# Redesigning a minibinder for a Halobaculum protein

The target is a pyridoxamine 5'-phosphate oxidase family protein from an unclassified Halobaculum.

Target sequence: MTHRTGDVDALVDNEMSETALEAALREHGTGVLSLANDGEAYAIPVSFGYDGERCYFVFIGYHEPSTKSTFAESTERATLTVYDVDGRDDWHSVNVRGRLTKLGEDDWTAAREAIGDNGWYPGLFRGADPRGRVDLWALEVEELTGYESA

Starting binder: RKRKITKEELKKIEKRLQKFLKAQEEALRKAEESGDDEEIKNAKQRLELIKVIAKKALKQYKEMAKQQ

Folding the sequences together gives this model.
């Protein structure tokens, strides 16, 4: 079917193209990471980097046990939600889903480079202990979906 | 649209970021004293990461303070 009625199109939001999804991830540097542990959800605001295949996160200034490290270690697949709302007819929302892993030392250089383009580092230090742990995590981008205003 | 902060807030932020850098420099010195090559490598990586993040955060905070 090559055509829909204008009224129906006005009632539904558009799925974002792959190009638009990629652009959103490269432009944004913050989002909400949703984690799971034994049926309990835990969502945290994060700063992230993106290199085309993975999203990278810094967990900084914490001591174990911590809720976020416990939940991250228990989560097999996580969701990173990135969105921007400038008005009722000017918004987009992206979900990034995939496997969440703690990075080993050999991966830190690539992660550091991707994180370097993050746009919101100030929130990263809130509540952090300068003597606490610093760890890097990656979300493998297995599913990338999003919607935007018409 | 940029958020704004006061010059006094900026000063507190600078001091806090310096504490993170100093803590990582101390961790590297302790790792070097231990002689553990893996520990030294890890401490160097953390210091470099914190330098990058702190530098970019400070640049953002200074921009937020310019509108005073």
């Amino acid at each position: 079917m090559t055509h829909r009625t204008g009224d129906v199109d006005a009632l539904v939001d558009n799925e974002m193209s792959e190009t638009a999804l990629e652009a959103a991830l490269r432009e944004h540097g913050t989002g909400v990471l949703s984690l799971a542990n034994d049926g309990e959800a835990y969502a945290i605001p994060v700063s992230f980097g993106y290199d085309g295949e993975r999203c990278y996160f810094v967990f900084i200034g914490y001591h174990e046990p911590s809720t976020k490290s416990t939940f991250a270690e228990s989560t097999e697949r996580a969701t990173l939600t990135v969105y921007d709302v400038d008005g009722r007819d000017d918004w987009h929302s992206v979900n990034v889903r995939g496997r969440l892993t703690k990075l080993g030392e050999d991966d830190w250089t690539a992660a550091r480079e991707a994180i370097g383009d993050n746009g919101w580092y100030p929130g990263l230090f809130r509540g952090a202990d300068p003597r606490g742990r610093v760890d890097l995590w990656a979300l493998e981008v297995e599913e990338l979906t999003g919607y935007e205003s018409a | 649209r940029k958020r704004k902060i006061t010059k006094e807030e900026l000063k507190k932020i600078e001091k806090r970021l310096q504490k993170f850098l100093k803590a990582q420099e101390e961790a590297l010195r302790k790792a070097e004293e231990s002689g553990d090559d893996e520990e030294i490598k890890n401490a160097k990586q953390r210091l470099e990461l914190i330098k990058v993040i702190a530098k970019k955060a400070l640049k953002q905070y200074k921009e937020m303070a310019k509108q005073q």

All structures and binding outcomes here come from computer models, not measurements.

## 1. K19E

Claim: K19E improves predicted binding over the starting design. Agree or disagree?

Prediction: Agree, it binds better. K19, on the binder's first helix, rests against target P130, while glutamate only grazes that proline. The contacts don't explain the gain. K19E is carried forward.

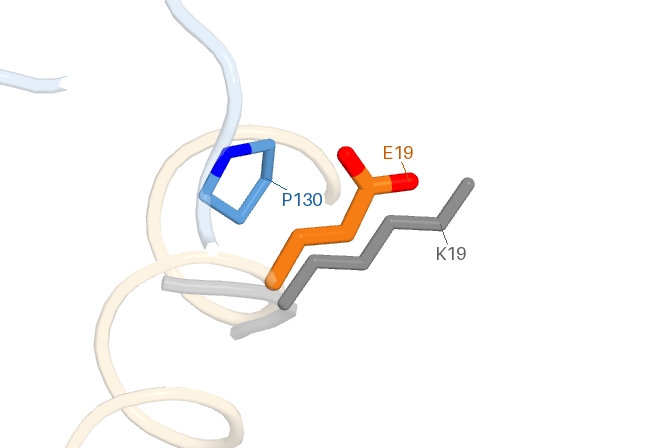
K19E beside target P130, with the old side chain gray, the new one orange and target residues blue. The close-ups each come from a single predicted structure, whose polar contacts are dashed; the text follows the consensus of the predictions, so the two can differ.

## 2. F20L

Is F20L expected to bind better, worse or the same as the best design so far?

Prediction: Much worse. F20, also on the first helix, nestles against the target's strand residue I60 and loop residues F125, A128, D129 and P130. With leucine, the binder cannot be placed reliably. Leucine is hydrophobic too, so the ring's size and flat shape probably matter.

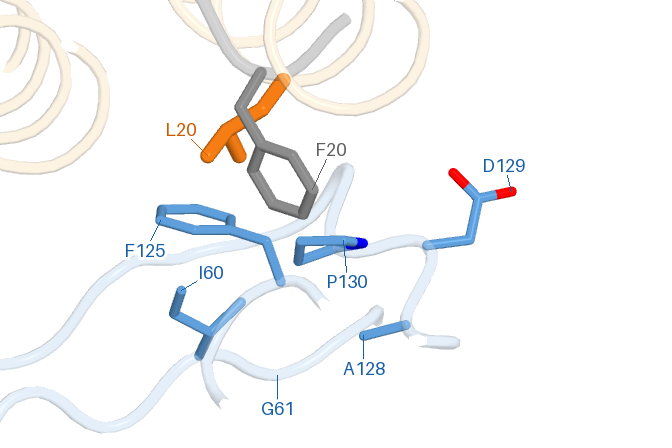
F20L with target I60, F125 and A128 to P130.

## 3. L49Y

Would L49Y make modelled binding weaker or stronger?

Prediction: Probably neither; it is roughly equal. L49, on the binder's second helix, sits among target V58, W108, R112 and L136. Tyrosine keeps these neighbours and reaches A111 and I115, but binder R46 loses its salt bridge to target E105 and its backbone hydrogen bond to V134. The gains and losses may cancel, and leucine stays.

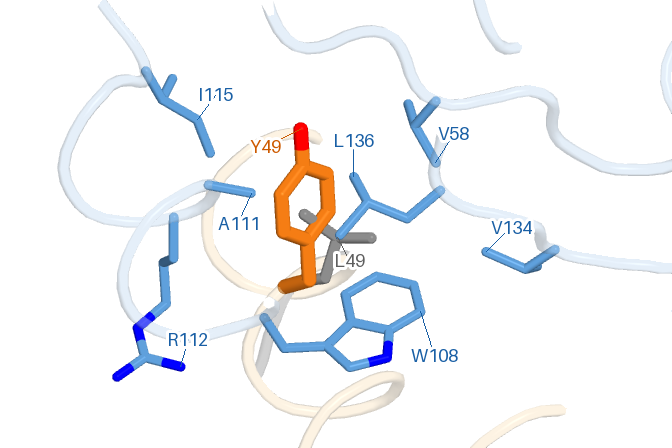
L49Y among target V58, W108, A111, R112, I115 and L136.

## 4. L49Q

True or false: L49Q makes the design a weaker predicted binder.

Prediction: True, far weaker. Glutamine touches target W108 and hydrogen-bonds to R112, but gives up leucine's contacts with V58 and L136. Binder K41 also loses its salt bridge to target D106. A polar amide seems a poor fit for this largely hydrophobic patch.

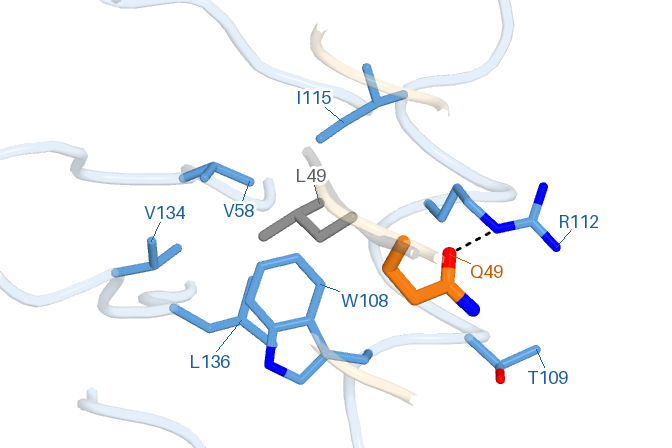
L49Q with target V58, W108, R112 and L136.

## 5. F20T

How does F20T change computed affinity?

Prediction: It probably lowers it sharply. As with leucine, no dependable binding arrangement emerges. Small, partly polar threonine presumably cannot span the surface that phenylalanine covers between target I60 and the F125 to P130 loop.

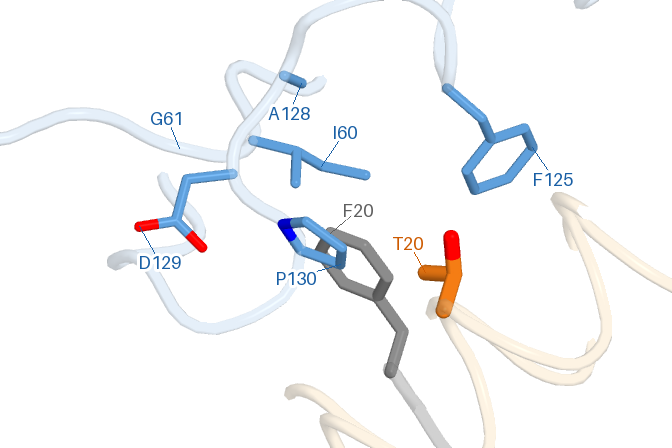
F20T near target I60, F125 and A128 to P130.

## 6. Y61F

Is Y61F deleterious to modelled binding?

Prediction: Yes, it is. Y61, late in the binder's second helix, leans on target P122, whereas phenylalanine hardly reaches it. Binder R46 also loses its hydrogen bond to the target's V134 backbone. Tyrosine's hydroxyl may help seat the ring against this loop.

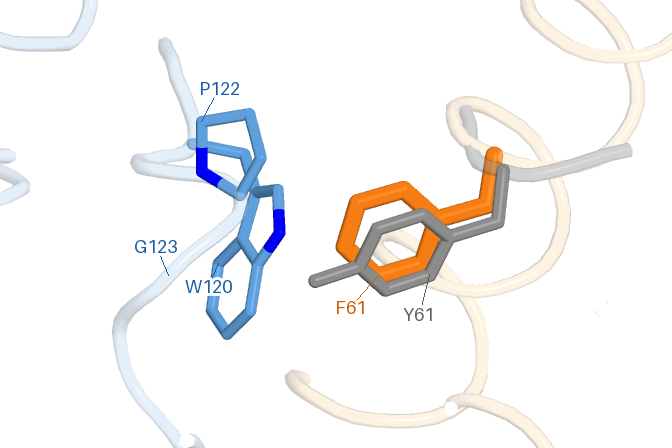
Y61F beside target W120, P122 and G123.

## 7. A57I

Claim: A57I is a better predicted binder than the best design so far. Agree or disagree?

Prediction: Disagree; it's about equal. A57, on the second helix, has no consistent target contact in the best design so far. Isoleucine reaches target W120, P122 and F125, while binder Q60 loses its contact with W120. The extra bulk fits without a net benefit, so alanine stays.

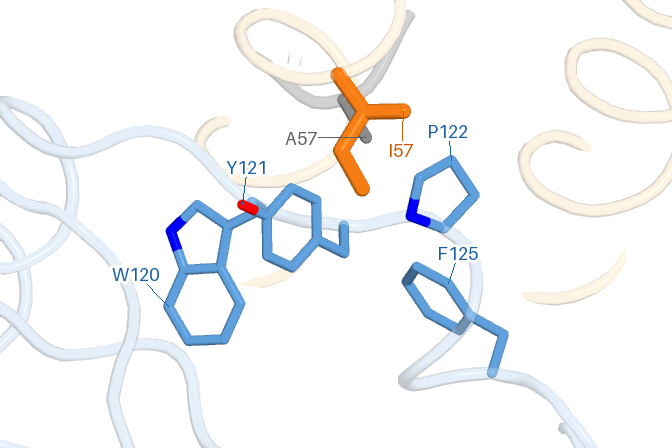
A57I facing target W120, Y121, P122 and F125.

## 8. Q45N

Is predicted binding better, worse or the same with Q45N?

Prediction: Better. At this second-helix position, both amides hydrogen-bond to the side chain and backbone of target E105 and lie against W108. The unchanged contacts offer no explanation, though a shorter side chain may give up less flexibility on binding. Q45N joins K19E in the best design so far.

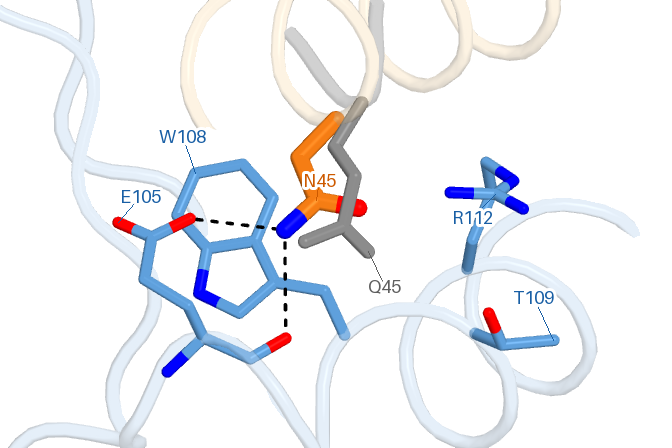
Q45N beside target E105 and W108.

## 9. R46K

Would R46K be expected to bind more weakly or more strongly?

Prediction: More weakly, most likely. R46, on the binder's second helix, forms salt bridges with target E105 and D135, lies against W108 and V134, and hydrogen-bonds to the V134 backbone. Lysine keeps only the W108 contact, and neighbouring binder N45 loses its hydrogen bonds to E105. Arginine's broad guanidinium group can engage several partners at once, which may be why positive charge alone falls short.

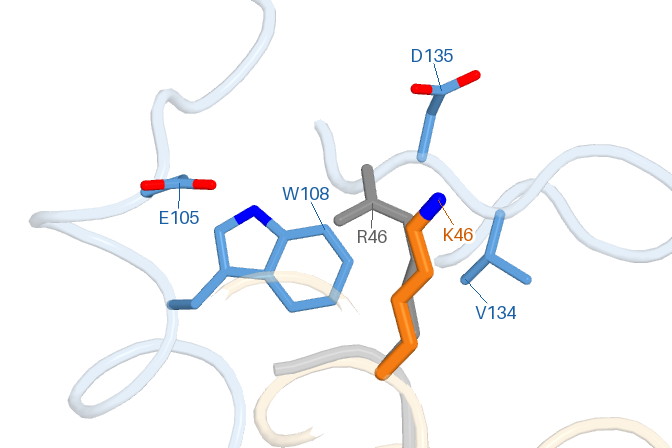
R46K with target E105, W108, V134 and D135.

## 10. F20H/N45K/L49V

True or false: F20H/N45K/L49V weakens computed binding.

Prediction: True, and by a wide margin. The binder has no reliable placement. The substitutions put a smaller, polar ring by target F125, a long cation where asparagine bonded to target E105, and a shorter side chain by target V58. F20H is a plausible culprit given the earlier results at that position, but nothing isolates it.

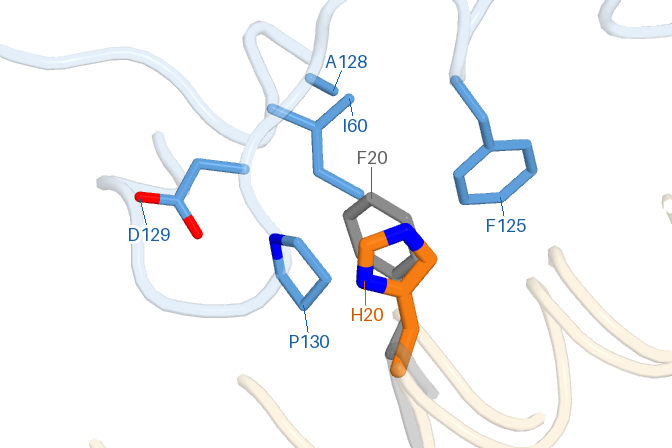
F20H near target I60, F125 and P130, with the variant laid onto the earlier design's pose.

## 11. L17M/R46S/Y61L

How does L17M/R46S/Y61L change predicted affinity?

Prediction: It probably lowers it greatly. On the first helix, methionine keeps L17's contact with target F125. At binder position 61, leucine touches target P122 where tyrosine touched W120. Serine loses R46's salt bridges to target E105 and D135 and only brushes W108 and V134. That looks the likeliest cost, though the substitutions' effects cannot be separated.

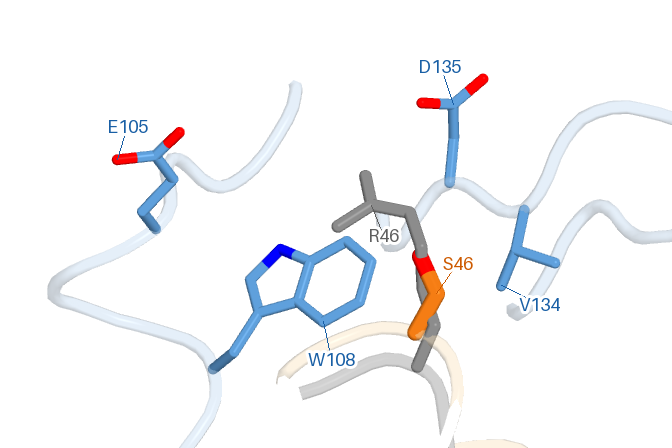
R46S with target E105, W108, V134 and D135.

## 12. F20R

Is F20R expected to harm binding?

Prediction: Yes, severely. Arginine still touches target F125 and A128 and hydrogen-bonds to the A128 backbone, but loses I60, D129 and P130. Binder R16 also loses its hydrogen bonds to the backbone of target F125 and A128. A flexible, charged chain appears unable to replace the broad nonpolar ring.

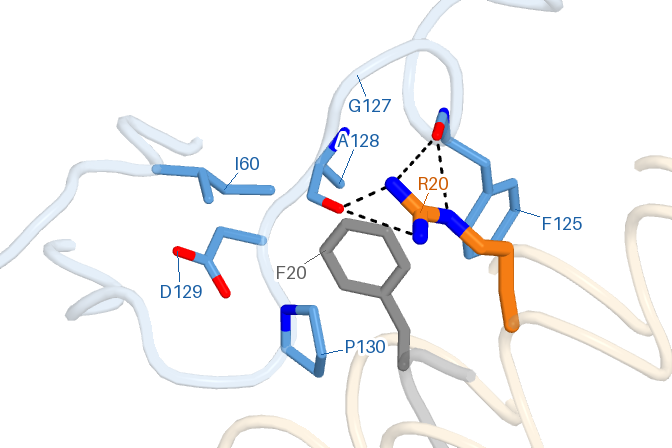
F20R with target I60, F125 and A128 to P130.

## 13. Q24R/L49M/A54V

Claim: Q24R/L49M/A54V has higher modelled affinity than the best design so far. Agree or disagree?

Prediction: Agree, it binds better. On the first helix, arginine keeps Q24's hydrogen bond to the target's P130 backbone, adds another to the G132 backbone and lies against V134. Flexible, nonpolar methionine retains L49's contacts with target V58, W108 and R112, trading L136 for A111 and I115. Second-helix position 54 makes no lasting target contact as alanine or valine. No substitution can be credited alone, and all three are carried forward.

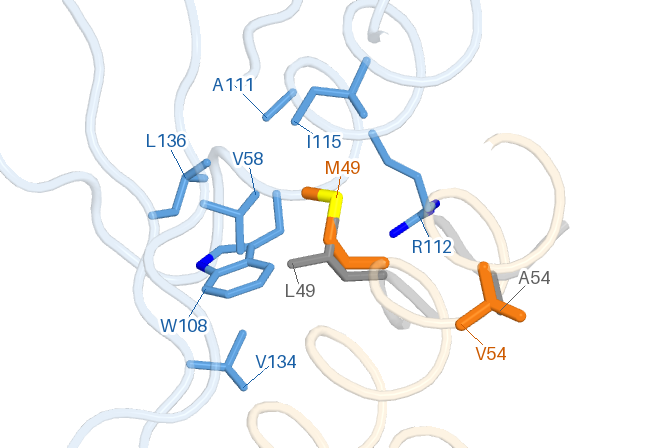
L49M and A54V with target V58, W108, A111, R112, I115 and L136.

## 14. R46K

In this updated design, is R46K predicted to bind better, worse or the same?

Prediction: Worse. This time lysine preserves the contacts with target W108 and V134, including the backbone hydrogen bond. The salt bridges to E105 and D135 still disappear, suggesting that they are an important part of arginine's contribution.

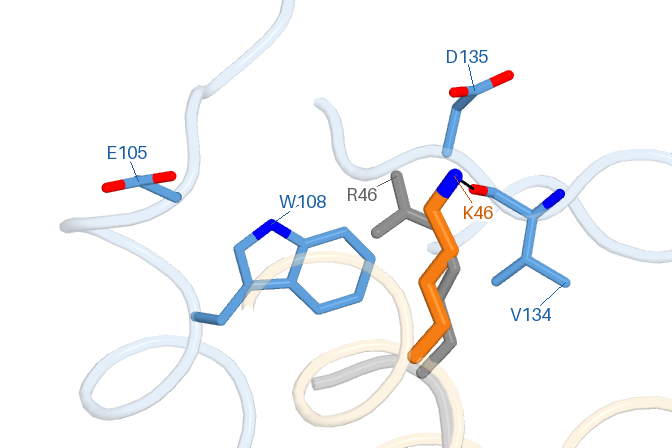
R46K in the updated design, with target E105, W108, V134 and D135.

## 15. V52L/I53L/Q68N

Would V52L/I53L/Q68N make computed binding weaker or stronger?

Prediction: Probably neither. On the second helix, leucine extends V52's reach from target R112 to I115 and G116. I53L keeps target V58, I60 and F125 but swaps Y121 for W120. The binder's last residue, 68, has no stable target contact either way. Elsewhere, binder E26 loses its salt bridge to target R131. These conservative substitutions seem to reshuffle contacts without net gain and are not kept.

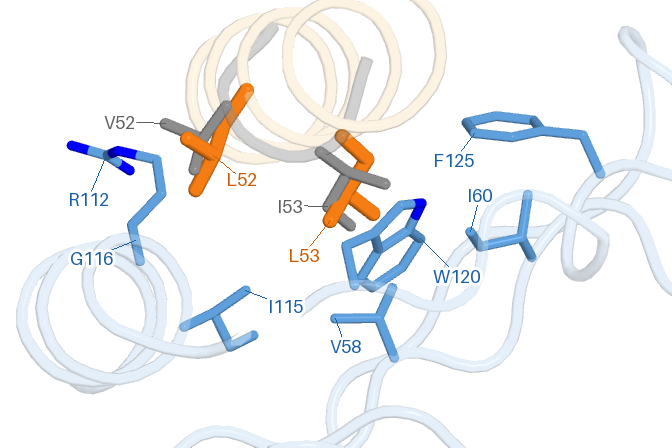
V52L and I53L with target V58, I60, R112, I115, G116, W120 and F125.

## 16. N42M

True or false: N42M makes the design a weaker predicted binder.

Prediction: False; binding barely shifts. Asparagine and methionine both rest against target E105 from the binder's second helix, so the amide appears dispensable here. The substitution is not kept.

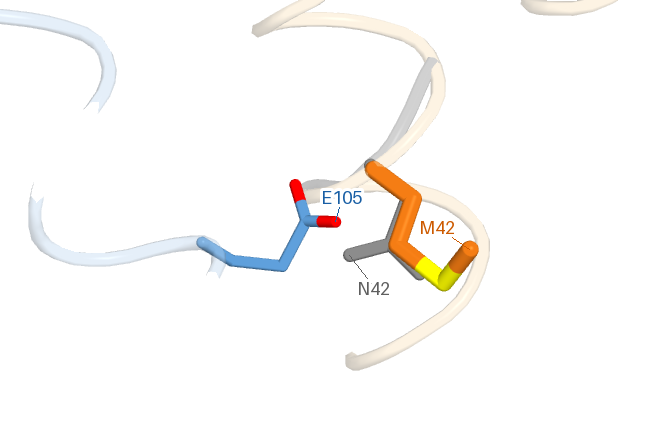
N42M beside target E105.

## The best design and what the target wants

The best design overall is design 13, carrying K19E/Q24R/Q45N/L49M/A54V. It is predicted to bind far better than the starting design, with a confidently modelled interface.

Final binder: RKRKITKEELKKIEKRLQEFLKAREEALRKAEESGDDEEIKNAKNRLEMIKVIVKKALKQYKEMAKQQ

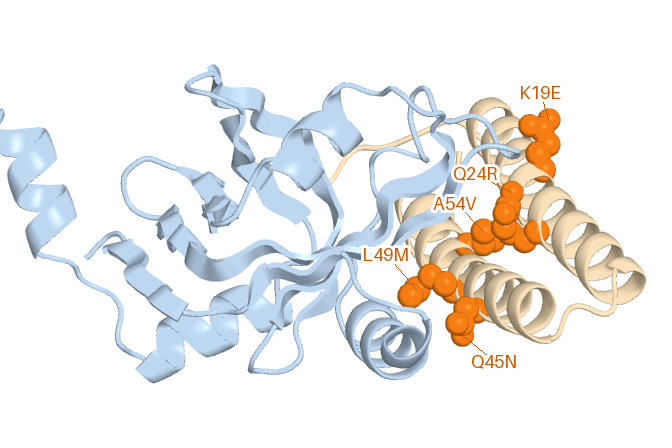
The final complex, with the target pale blue, the binder pale orange and side chains that differ from the start as orange spheres.

The predictions favor a binder built around positions 20, 46 and 49. Position 20 wants phenylalanine between target I60 and the F125 to P130 loop. Position 46 wants arginine, bridging target E105 and D135. Position 49 wants a sizeable, mostly nonpolar side chain against target V58, W108 and R112, with leucine, tyrosine and methionine all accommodated.

Around these, the models favor glutamate at binder position 19, asparagine at 45 and tyrosine at 61. R24 and V54 are supported only as a set with M49. Added hydrophobic bulk at 42 or 57 brings no predicted gain. The substitutions to avoid are those that remove the F20 ring, replace R46 even with lysine, put a polar amide at 49 or strip the hydroxyl from Y61.